Side-chain chemistry in a minibinder designed against a Gimesia protein

The target was a nucleotide modification associated domain-containing protein from Gimesia sp., or possibly one domain of it: MAKNGEIVKIIESGYPVMMERFSDITKEQYDLFCRKQYDYGCGNITLGGDLDNDEDRMFALTALVIRMNDKVNRLKNIIVKHRGENAVEDETYMDAFKDLSVYGVIAQLVAEKVWGK

The starting binder had 68 residues: DDDDDDDEDGEGSEGGRRRLFRKLLAMFDRQARIIRRMYRNGTISKREFERMLRQIRRLVRMLHRMFQ

Structure prediction before any mutation:
């Protein structure tokens, strides 16, 4: 049975362009997140809540789901409804995907009670 | 055998969805009470309080869109 480190090497060897870009994307998102976190702080996610309190933590997660649903609706408008307009603005949907990816990470940090710590 | 909610609203999923929507609105009402208390206690500034209320109102609008 292959250990996780061996599996990673197999995949990196089999898909070198994809895996290099995957790595670069995660680094770029981390750096951009740090700059935005420096500018905005943690309060927009918790809205006064204490994540050690179960009810406050569920509120923060619920608010994230609502925000993510709104991003998905934007993607439906751009990709599904406008595909006949042939994507002059293709790169505008990338912001929604980047936001969704970051919200997924923030949700884990909130669920693990480490957001803002 | 708690089918009454489903039958009363015609389709059971619609009645359950209305109850979920109201429950979620109550969560936002609770959060507004929390930040009001924090403002009264001096834990947050007036500017922070107004910013947080604006975020709550924005999220409630998104919630309405989610359940339309």
């Amino acid at each position: 049975m292959a250990k996780n480190g061996e599996i990673v090497k197999i995949i990196e060897s089999g898909y070198p362009v994809m895996m290099e870009r995957f790595s670069d994307i995660t680094k770029e998102q981390y750096d951009l997140f740090c700059r935005k976190q420096y500018d905005y702080g943690c309060g927009n996610i918790t809205l006064g809540g204490d994540l050690d309190n179960d009810e406050d933590r569920m509120f923060a997660l619920t608010a994230l789901v609502i925000r993510m649903n709104d991003k998905v609706n934007r993607l439906k408008n751009i990709i599904v409804k406008h595909r006949g307009e042939n994507a002059v603005e293709d790169e505008t949907y990338m912001d929604a995907f980047k936001d969704l990816s970051v919200y997924g990470v923030i949700a884990q940090l909130v669920a693990e009670k480490v957001w803002g710590k | 055998d708690d089918d009454d909610d489903d039958d009363e609203d015609g389709e059971g999923s619609e009645g359950g969805r209305r109850r979920l929507f109201r429950k979620l609105l109550a969560m936002f009402d609770r959060q507004a009470r929390i930040i009001r208390r924090m403002y009264r206690n001096g834990t947050i500034s007036k500017r922070e309080f107004e910013r947080m209320l604006r975020q709550i109102r924005r999220l409630v609008r998104m919630l309405h869109r989610m359940f339309q």

The site was a largely helical surface of the target. Leu47, Phe59, Ala63 and Ile66 formed its nonpolar middle, bordered by polar Asn44, basic Arg67 and acidic Glu55, Asp56 and Asp70. The binder faced it with two helices. The first laid Met27 and Phe28 against target Phe59, while the second ran from target Leu47 past Ile66 to Asp70.

All structures and effects described here were computed predictions, and none was tested experimentally. Each mutant was made from the best binder so far, called the parent sequence, and compared with it.

The first mutant had methionine in place of Leu24 on the first helix and tyrosine in place of Met52 on the second. Leu24 had only grazed target Thr62, and Met52 had rested on target Leu47 and Gly48. Predicted affinity for the target increased, and this mutant became the parent sequence. Met24 reached target Thr62 and Ile66, Tyr52 covered target Gly43 and Leu47, and binder Met27 gained contact with target Met58. A longer, flexible methionine may have filled a gap, and a flat ring can suit the surface beside a glycine, but their contributions could not be separated.

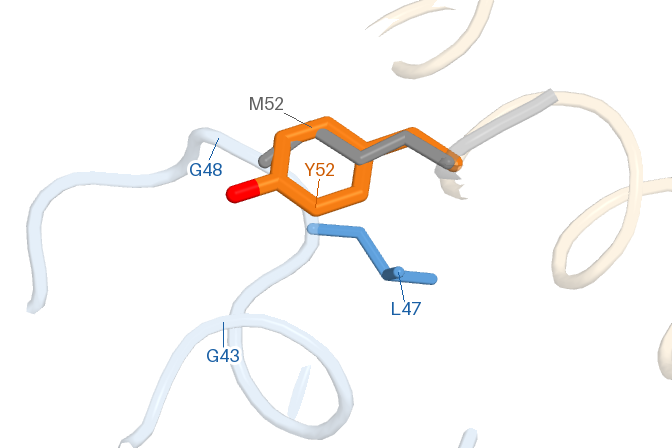
Tyrosine in place of Met52, with the old side chain gray, the new one orange, and target Gly43, Leu47 and Gly48 blue. These views use one predicted model apiece and draw its polar contacts as dashes; the description keeps to bonds found in a majority of the models.

The next mutant had phenylalanine in place of Met27, arginine in place of Gln55 and alanine in place of Met66. Met27 had touched target Met58, Phe59 and Thr62. On the second helix, Gln55 had touched target Leu47 and hydrogen-bonded to target Arg67, and Met66 had met target Asn69. This form was predicted to grip the target far less tightly. No reliable bound structure emerged. Repulsion between the new arginine and target Arg67 was one possible cause.

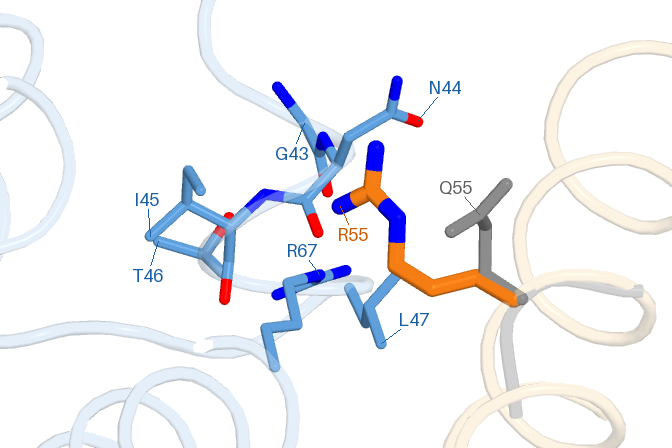
Arginine in place of Gln55, overlaid on the parent's pose near target Asn44, Leu47 and Arg67.

Arginine in place of Tyr52 was paired with leucine in place of Gln55. Both old residues had touched target Leu47, with the tyrosine also covering target Gly43 and the glutamine bonding to target Arg67. The mutant was expected to bind much less tightly than the parent sequence. Arg52 retained only target Leu47, and Leu55 lay against target Asn44 and Leu47 without the hydrogen bond. Binder Ile56 gained target Leu47, but binder Leu59 lost target Ala63 and Ile66, suggesting that the second helix sat less well.

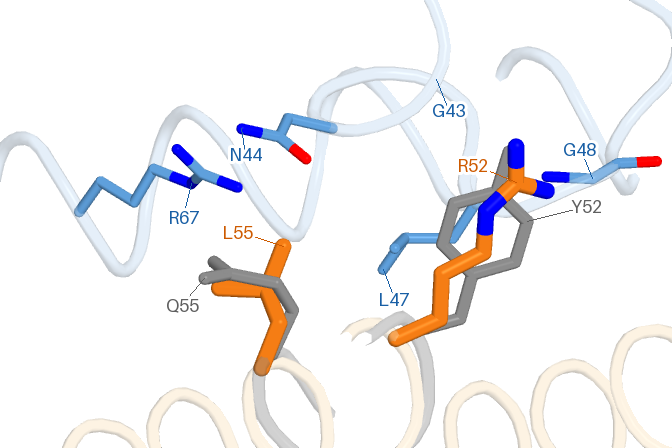
Leucine in place of Gln55 and arginine in place of Tyr52, with target Gly43, Asn44, Leu47 and Arg67.

A single mutation put leucine in place of Ile56, a second-helix residue that had just brushed target Leu47. The mutant was predicted to bind about as well as the parent sequence and was not kept. Leu56 reached target Phe59, and the first helix gained contacts with target Thr46, Leu47 and Asn53, but binder Leu59 lost target Ile66. The gains and the loss may have cancelled.

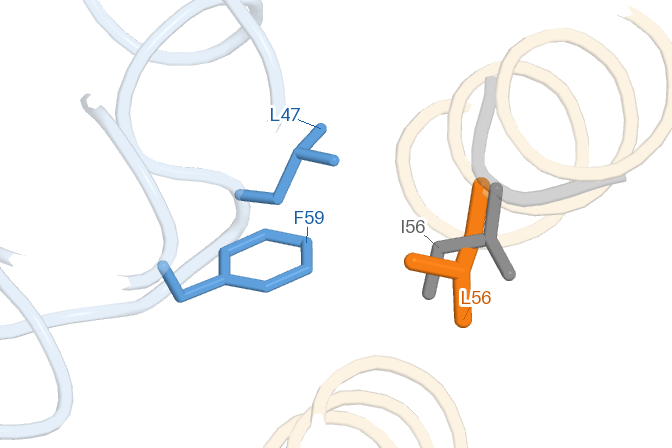
Leucine in place of Ile56, with target Leu47 and Phe59.

Tyrosine in place of Phe28 came with histidine in place of Arg65. Phe28 had lain against target Phe59 and Ile66, and Arg65, late in the second helix, had formed a salt bridge with target Asp70. According to the prediction, this mutant bound far worse than the parent sequence. Its placement was uncertain. A hydroxyl among nonpolar groups could have been costly, as could replacing arginine with a shorter, mostly uncharged residue.

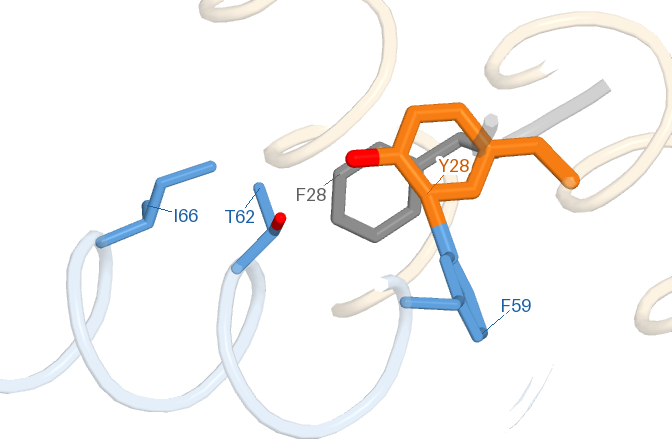
Tyrosine in place of Phe28, with target Phe59, Thr62 and Ile66.

Another mutant carried arginine in place of Phe28, methionine in place of Arg30 and histidine in place of Arg51. Phe28 had touched target Phe59 and Ile66, Arg30 on the same helix had paired with target Glu55 and Asp56, and Arg51 on the second had hydrogen-bonded to target Asn44. In silico, these mutations lowered affinity sharply, leaving no dependable picture of the contacts. Putting a charge in the nonpolar middle while removing salt bridges at the edge was a plausible cause.

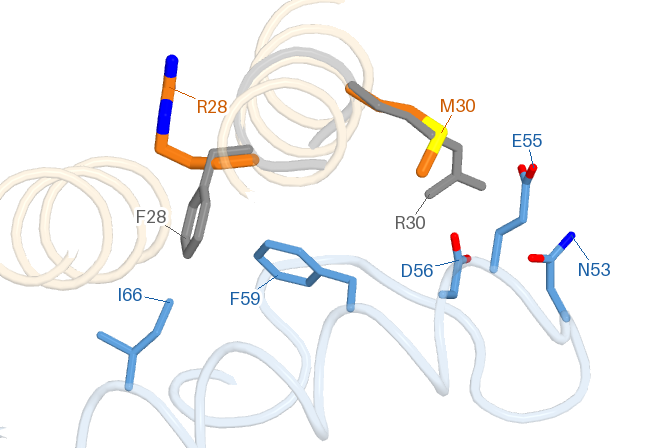
Methionine in place of Arg30 and arginine in place of Phe28, overlaid on the parent's pose near target Glu55, Asp56, Phe59 and Ile66.

Next came methionine in place of Phe28, tyrosine in place of Arg30 and methionine in place of Leu63. Phe28 had spanned target Phe59 and Ile66, Arg30 had engaged target Glu55 and Asp56, and Leu63 had met target Ile66 from the second helix. Computed affinity decreased. Met28 touched only target Phe59, Tyr30 hydrogen-bonded to target Asp56, and Met63 kept target Ile66. Extra packing by binder Ile35 and Ile56 apparently did not repay the lost salt bridges and reduced contact at position 28.

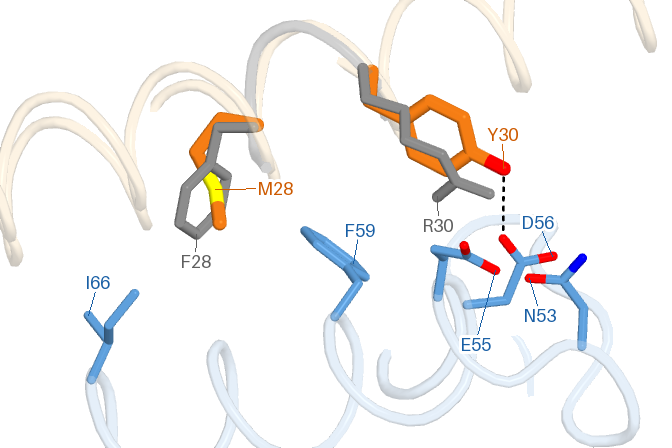
Tyrosine in place of Arg30 and methionine in place of Phe28, with target Glu55, Asp56, Phe59 and Ile66.

The second helix then received glycine in place of Arg51, leucine in place of Tyr52 and methionine in place of Gln55. Together, the old residues had covered target Gly43 and Leu47 and hydrogen-bonded to target Asn44 and Arg67. This form was modelled as gripping far less tightly, and it could not be positioned with confidence. The new side chains were ill suited to those hydrogen bonds, and glycine may also have loosened the helix.

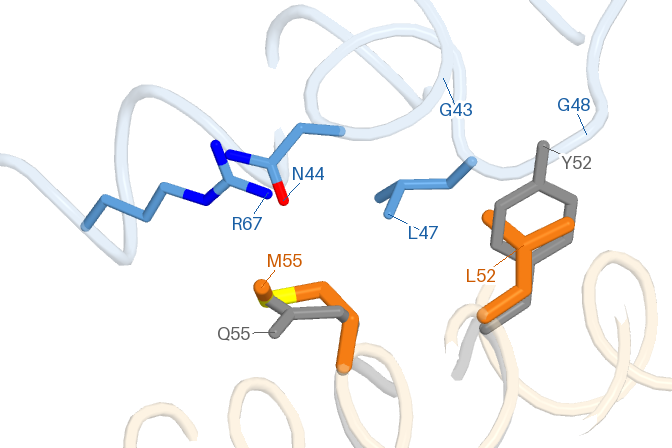
Leucine in place of Tyr52 and methionine in place of Gln55, with target Gly43, Asn44, Leu47 and Arg67.

Tryptophan in place of Ile35 was combined with phenylalanine in place of Gln55. Ile35, on the first helix, had skimmed target Leu47, which Gln55 had touched while bonding to target Arg67. The mutant was expected to bind much less tightly than the parent sequence. No trustworthy arrangement was found, but two large rings may have crowded the space around target Leu47.

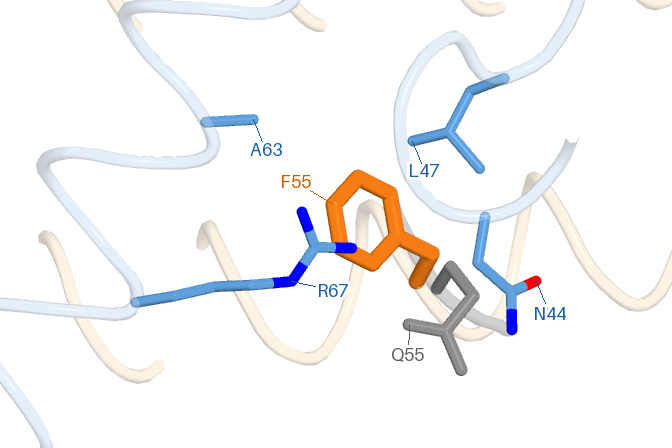
Phenylalanine in place of Gln55, overlaid on the parent's pose near target Asn44, Leu47, Ala63 and Arg67.

The following mutant had arginine in place of Gln31, lysine in place of Ile34 and isoleucine in place of Gln55. On the first helix, Gln31 had hydrogen-bonded to the backbone of target Leu47 and touched target Phe59, while Ile34 had hardly reached target Gly48 and Asp56. Gln55 had contacted target Leu47 and Arg67. The mutant was predicted to bind more avidly than the parent sequence, and all three mutations were carried forward.

Arg31 preserved the old glutamine's contacts and added packing against target Leu47, and both Arg31 and Lys34 formed salt bridges with target Asp56, which binder Arg30 released. Ile55 lay against target Asn44 and Leu47, and binder Phe28 gained target Ala63. Better charge pairing was a likely contributor, though no mutation was tested alone. The hydrogen bond to target Arg67 was evidently dispensable in this setting.

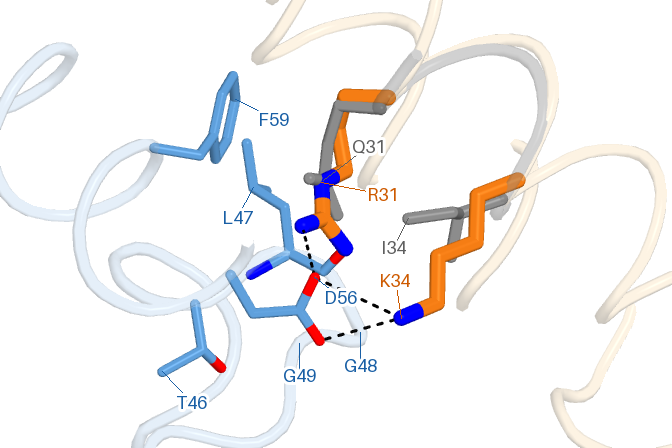
Arginine in place of Gln31 and lysine in place of Ile34, with target Leu47, Gly48, Asp56 and Phe59.

The new parent sequence received glutamate in place of Arg31, phenylalanine in place of Tyr52 and glutamine in place of Leu63. Arg31 had engaged target Leu47, Asp56 and Phe59, Tyr52 had covered target Gly43 and Leu47, and Leu63 had touched target Ile66. According to the prediction, binding was far worse, with no well-defined complex. Glutamate probably repelled target Asp56, and polar glutamine may have been a poor partner for target Ile66.

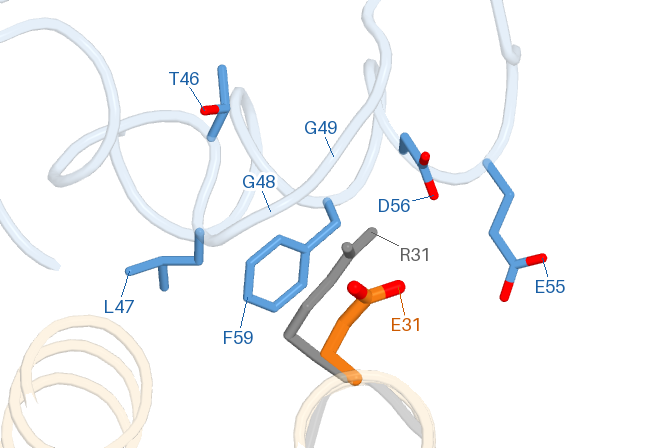
Glutamate in place of Arg31, overlaid on the parent's pose near target Leu47, Glu55, Asp56 and Phe59.

Leucine in place of Ile56 was then tried in this background, where the isoleucine had still made only glancing contact with target Leu47. In silico, the mutation raised affinity, and it joined the parent sequence. Leu56 now packed against both target Leu47 and Phe59, with no losses elsewhere. Leucine branches farther from the backbone than isoleucine, which may have helped it span the two. Since the same mutation had earlier been neutral, its value seemed to depend on the intervening changes at binder positions 31, 34 and 55.

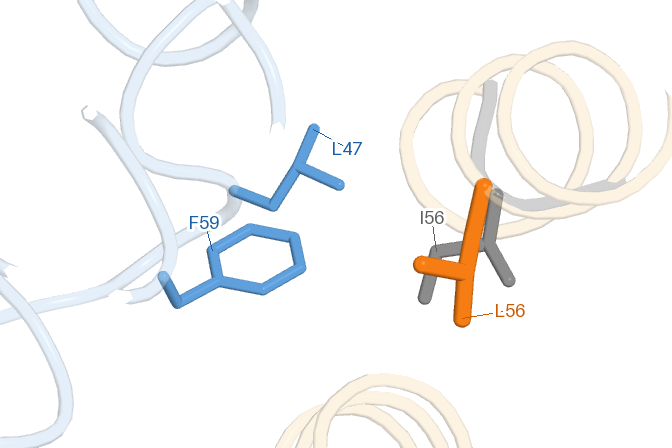
Leucine in place of Ile56, beside target Leu47 and Phe59.

Glutamine in place of Met62 altered a second-helix residue that had lain across target Ile66, Arg67 and Asp70. Predicted affinity was roughly maintained, and the parent sequence kept methionine. Gln62 touched only target Asp70, so the contacts did not explain why the change cost so little.

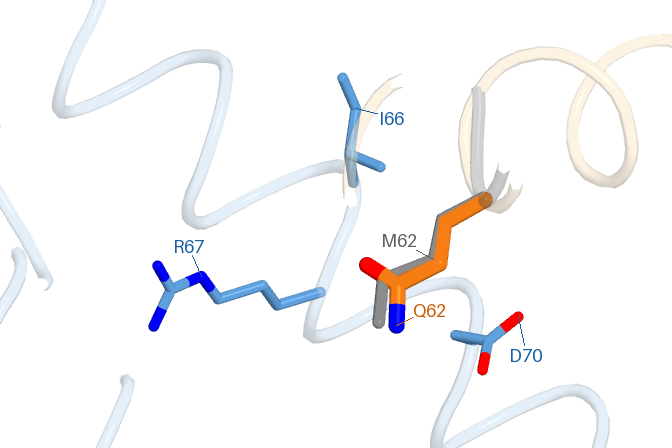
Glutamine in place of Met62, with target Ile66, Arg67 and Asp70.

Valine in place of Arg31 came with histidine in place of Arg51 and tyrosine in place of Leu56. Arg31 had engaged target Leu47, Asp56 and Phe59, Arg51 had hydrogen-bonded to target Asn44 and the backbone of target Tyr40, and Leu56 had spanned target Leu47 and Phe59. This form was predicted to grip less tightly. Val31 kept only target Phe59, His51 made no lasting contact, Tyr56 scarcely reached target Leu47, and binder Phe28 lost target Ala63. Lost polar bonds and poorer packing probably shared the blame.

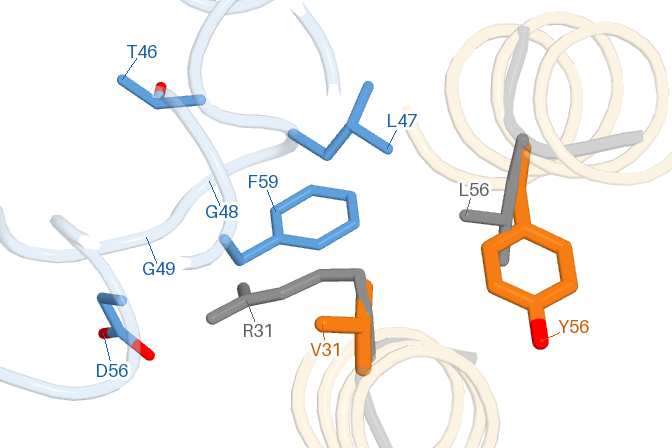
Valine in place of Arg31 and tyrosine in place of Leu56, with target Leu47, Asp56 and Phe59.

Leucine in place of Phe28 was paired with glutamine in place of Met38, both on the first helix. Phe28 had touched target Phe59, Ala63 and Ile66, and Met38 had rested on Gly48 in a target loop. The mutant was expected to bind about as well as the parent sequence and was not adopted. Leu28 kept target Phe59 and Ile66, Gln38 added a hydrogen bond to the backbone of target Gly48, and nearby packing shifted. A smaller nonpolar residue seemed adequate at position 28, although Gln38 might have masked a loss.

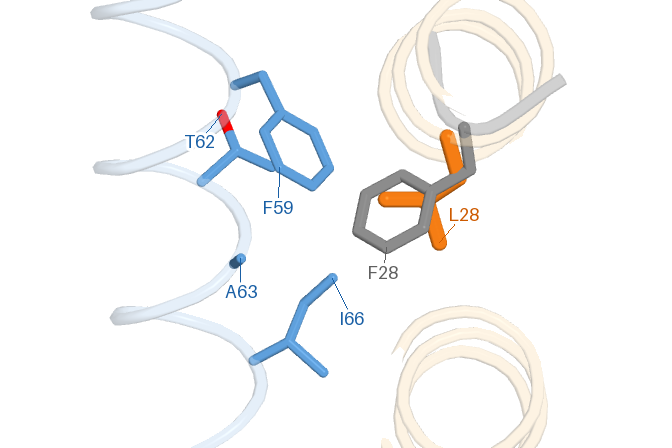
Leucine in place of Phe28, with target Phe59, Thr62, Ala63 and Ile66.

Leucine in place of Phe28 was also combined with asparagine in place of Asp3. Unlike Phe28 on the target's nonpolar patch, Asp3 lay in a loop with no persistent target contact. This mutant was predicted to bind about as avidly as the parent sequence, which was retained. Asn3 found no stable partner, and Leu28 again touched target Phe59 and Ile66. Leucine thus appeared tolerable without Gln38, perhaps because in both mutants binder Met27 gained target Met58 and binder Leu59 gained target Ile66.

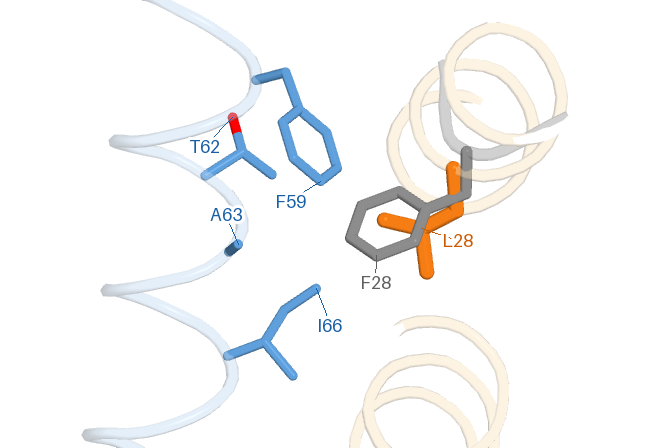
Leucine in place of Phe28, near target Phe59, Ala63 and Ile66.

Tyrosine in place of Phe28 was tested alone, adding a hydroxyl to the ring that had touched target Phe59, Ala63 and Ile66. According to the prediction, the mutant bound worse than the parent sequence. Tyr28 kept target Phe59 and Ile66 and hydrogen-bonded to target Thr62 and the backbone of target Ala63, while binder Arg51 lost its bond to target Tyr40. The new bonds may not have repaid the cost of taking the hydroxyl out of water and fitting it into the interface.

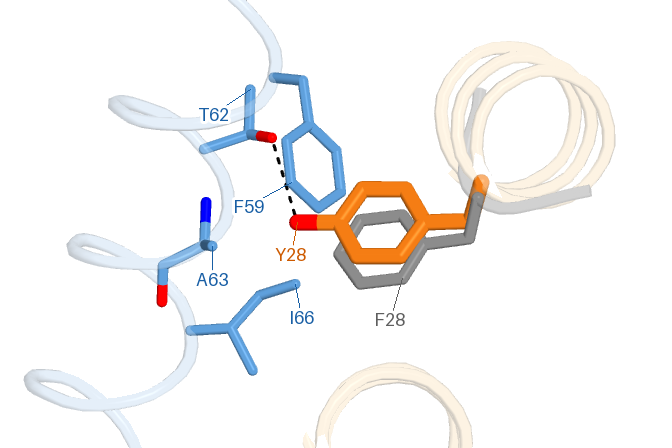
Tyrosine in place of Phe28, with target Phe59, Thr62, Ala63 and Ile66.

The best design therefore carried Met24, Arg31, Lys34, Tyr52, Ile55 and Leu56. It was predicted to bind far better than the starting binder, and its interface was modelled with confidence.

Its sequence was: DDDDDDDEDGEGSEGGRRRLFRKMLAMFDRRARKIRRMYRNGTISKREFERYLRILRRLVRMLHRMFQ

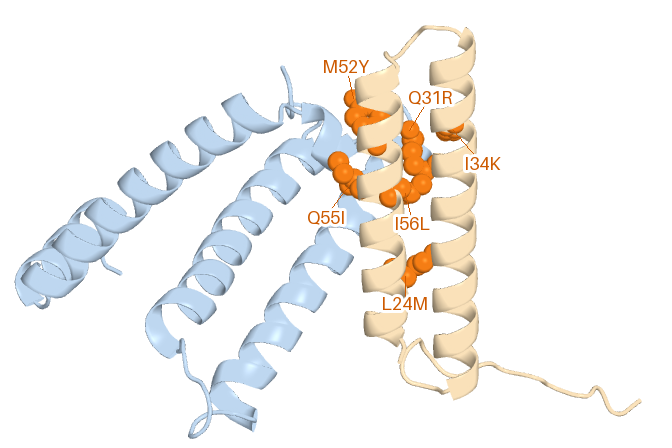
The whole final complex, with the target pale blue, the binder pale orange and the side chains that differ from the start as orange spheres.

Overall, the predictions favored a nonpolar center. Binder Met24, Met27, Phe28, Leu59 and Leu63 covered the target helix bearing Phe59, Thr62, Ala63 and Ile66, while binder Tyr52, Ile55 and Leu56 gathered around target Leu47. Position 28 accepted phenylalanine or leucine, position 56 preferred leucine once positions 31, 34 and 55 had changed, and position 62 tolerated glutamine. At the rim, the favored design offered positive side chains: Arg30 to target Glu55, Arg31 and Lys34 to target Asp56, Arg65 to target Asp70, and Arg51 to target Tyr40 and Asn44.

The predictions argued directly against tyrosine at binder position 28. They also disfavored mutants with a charge at 28, glutamate at 31, large rings at 35 and 55, or replacements for Tyr52 or the rim arginines, though those warnings all rested on combined mutations.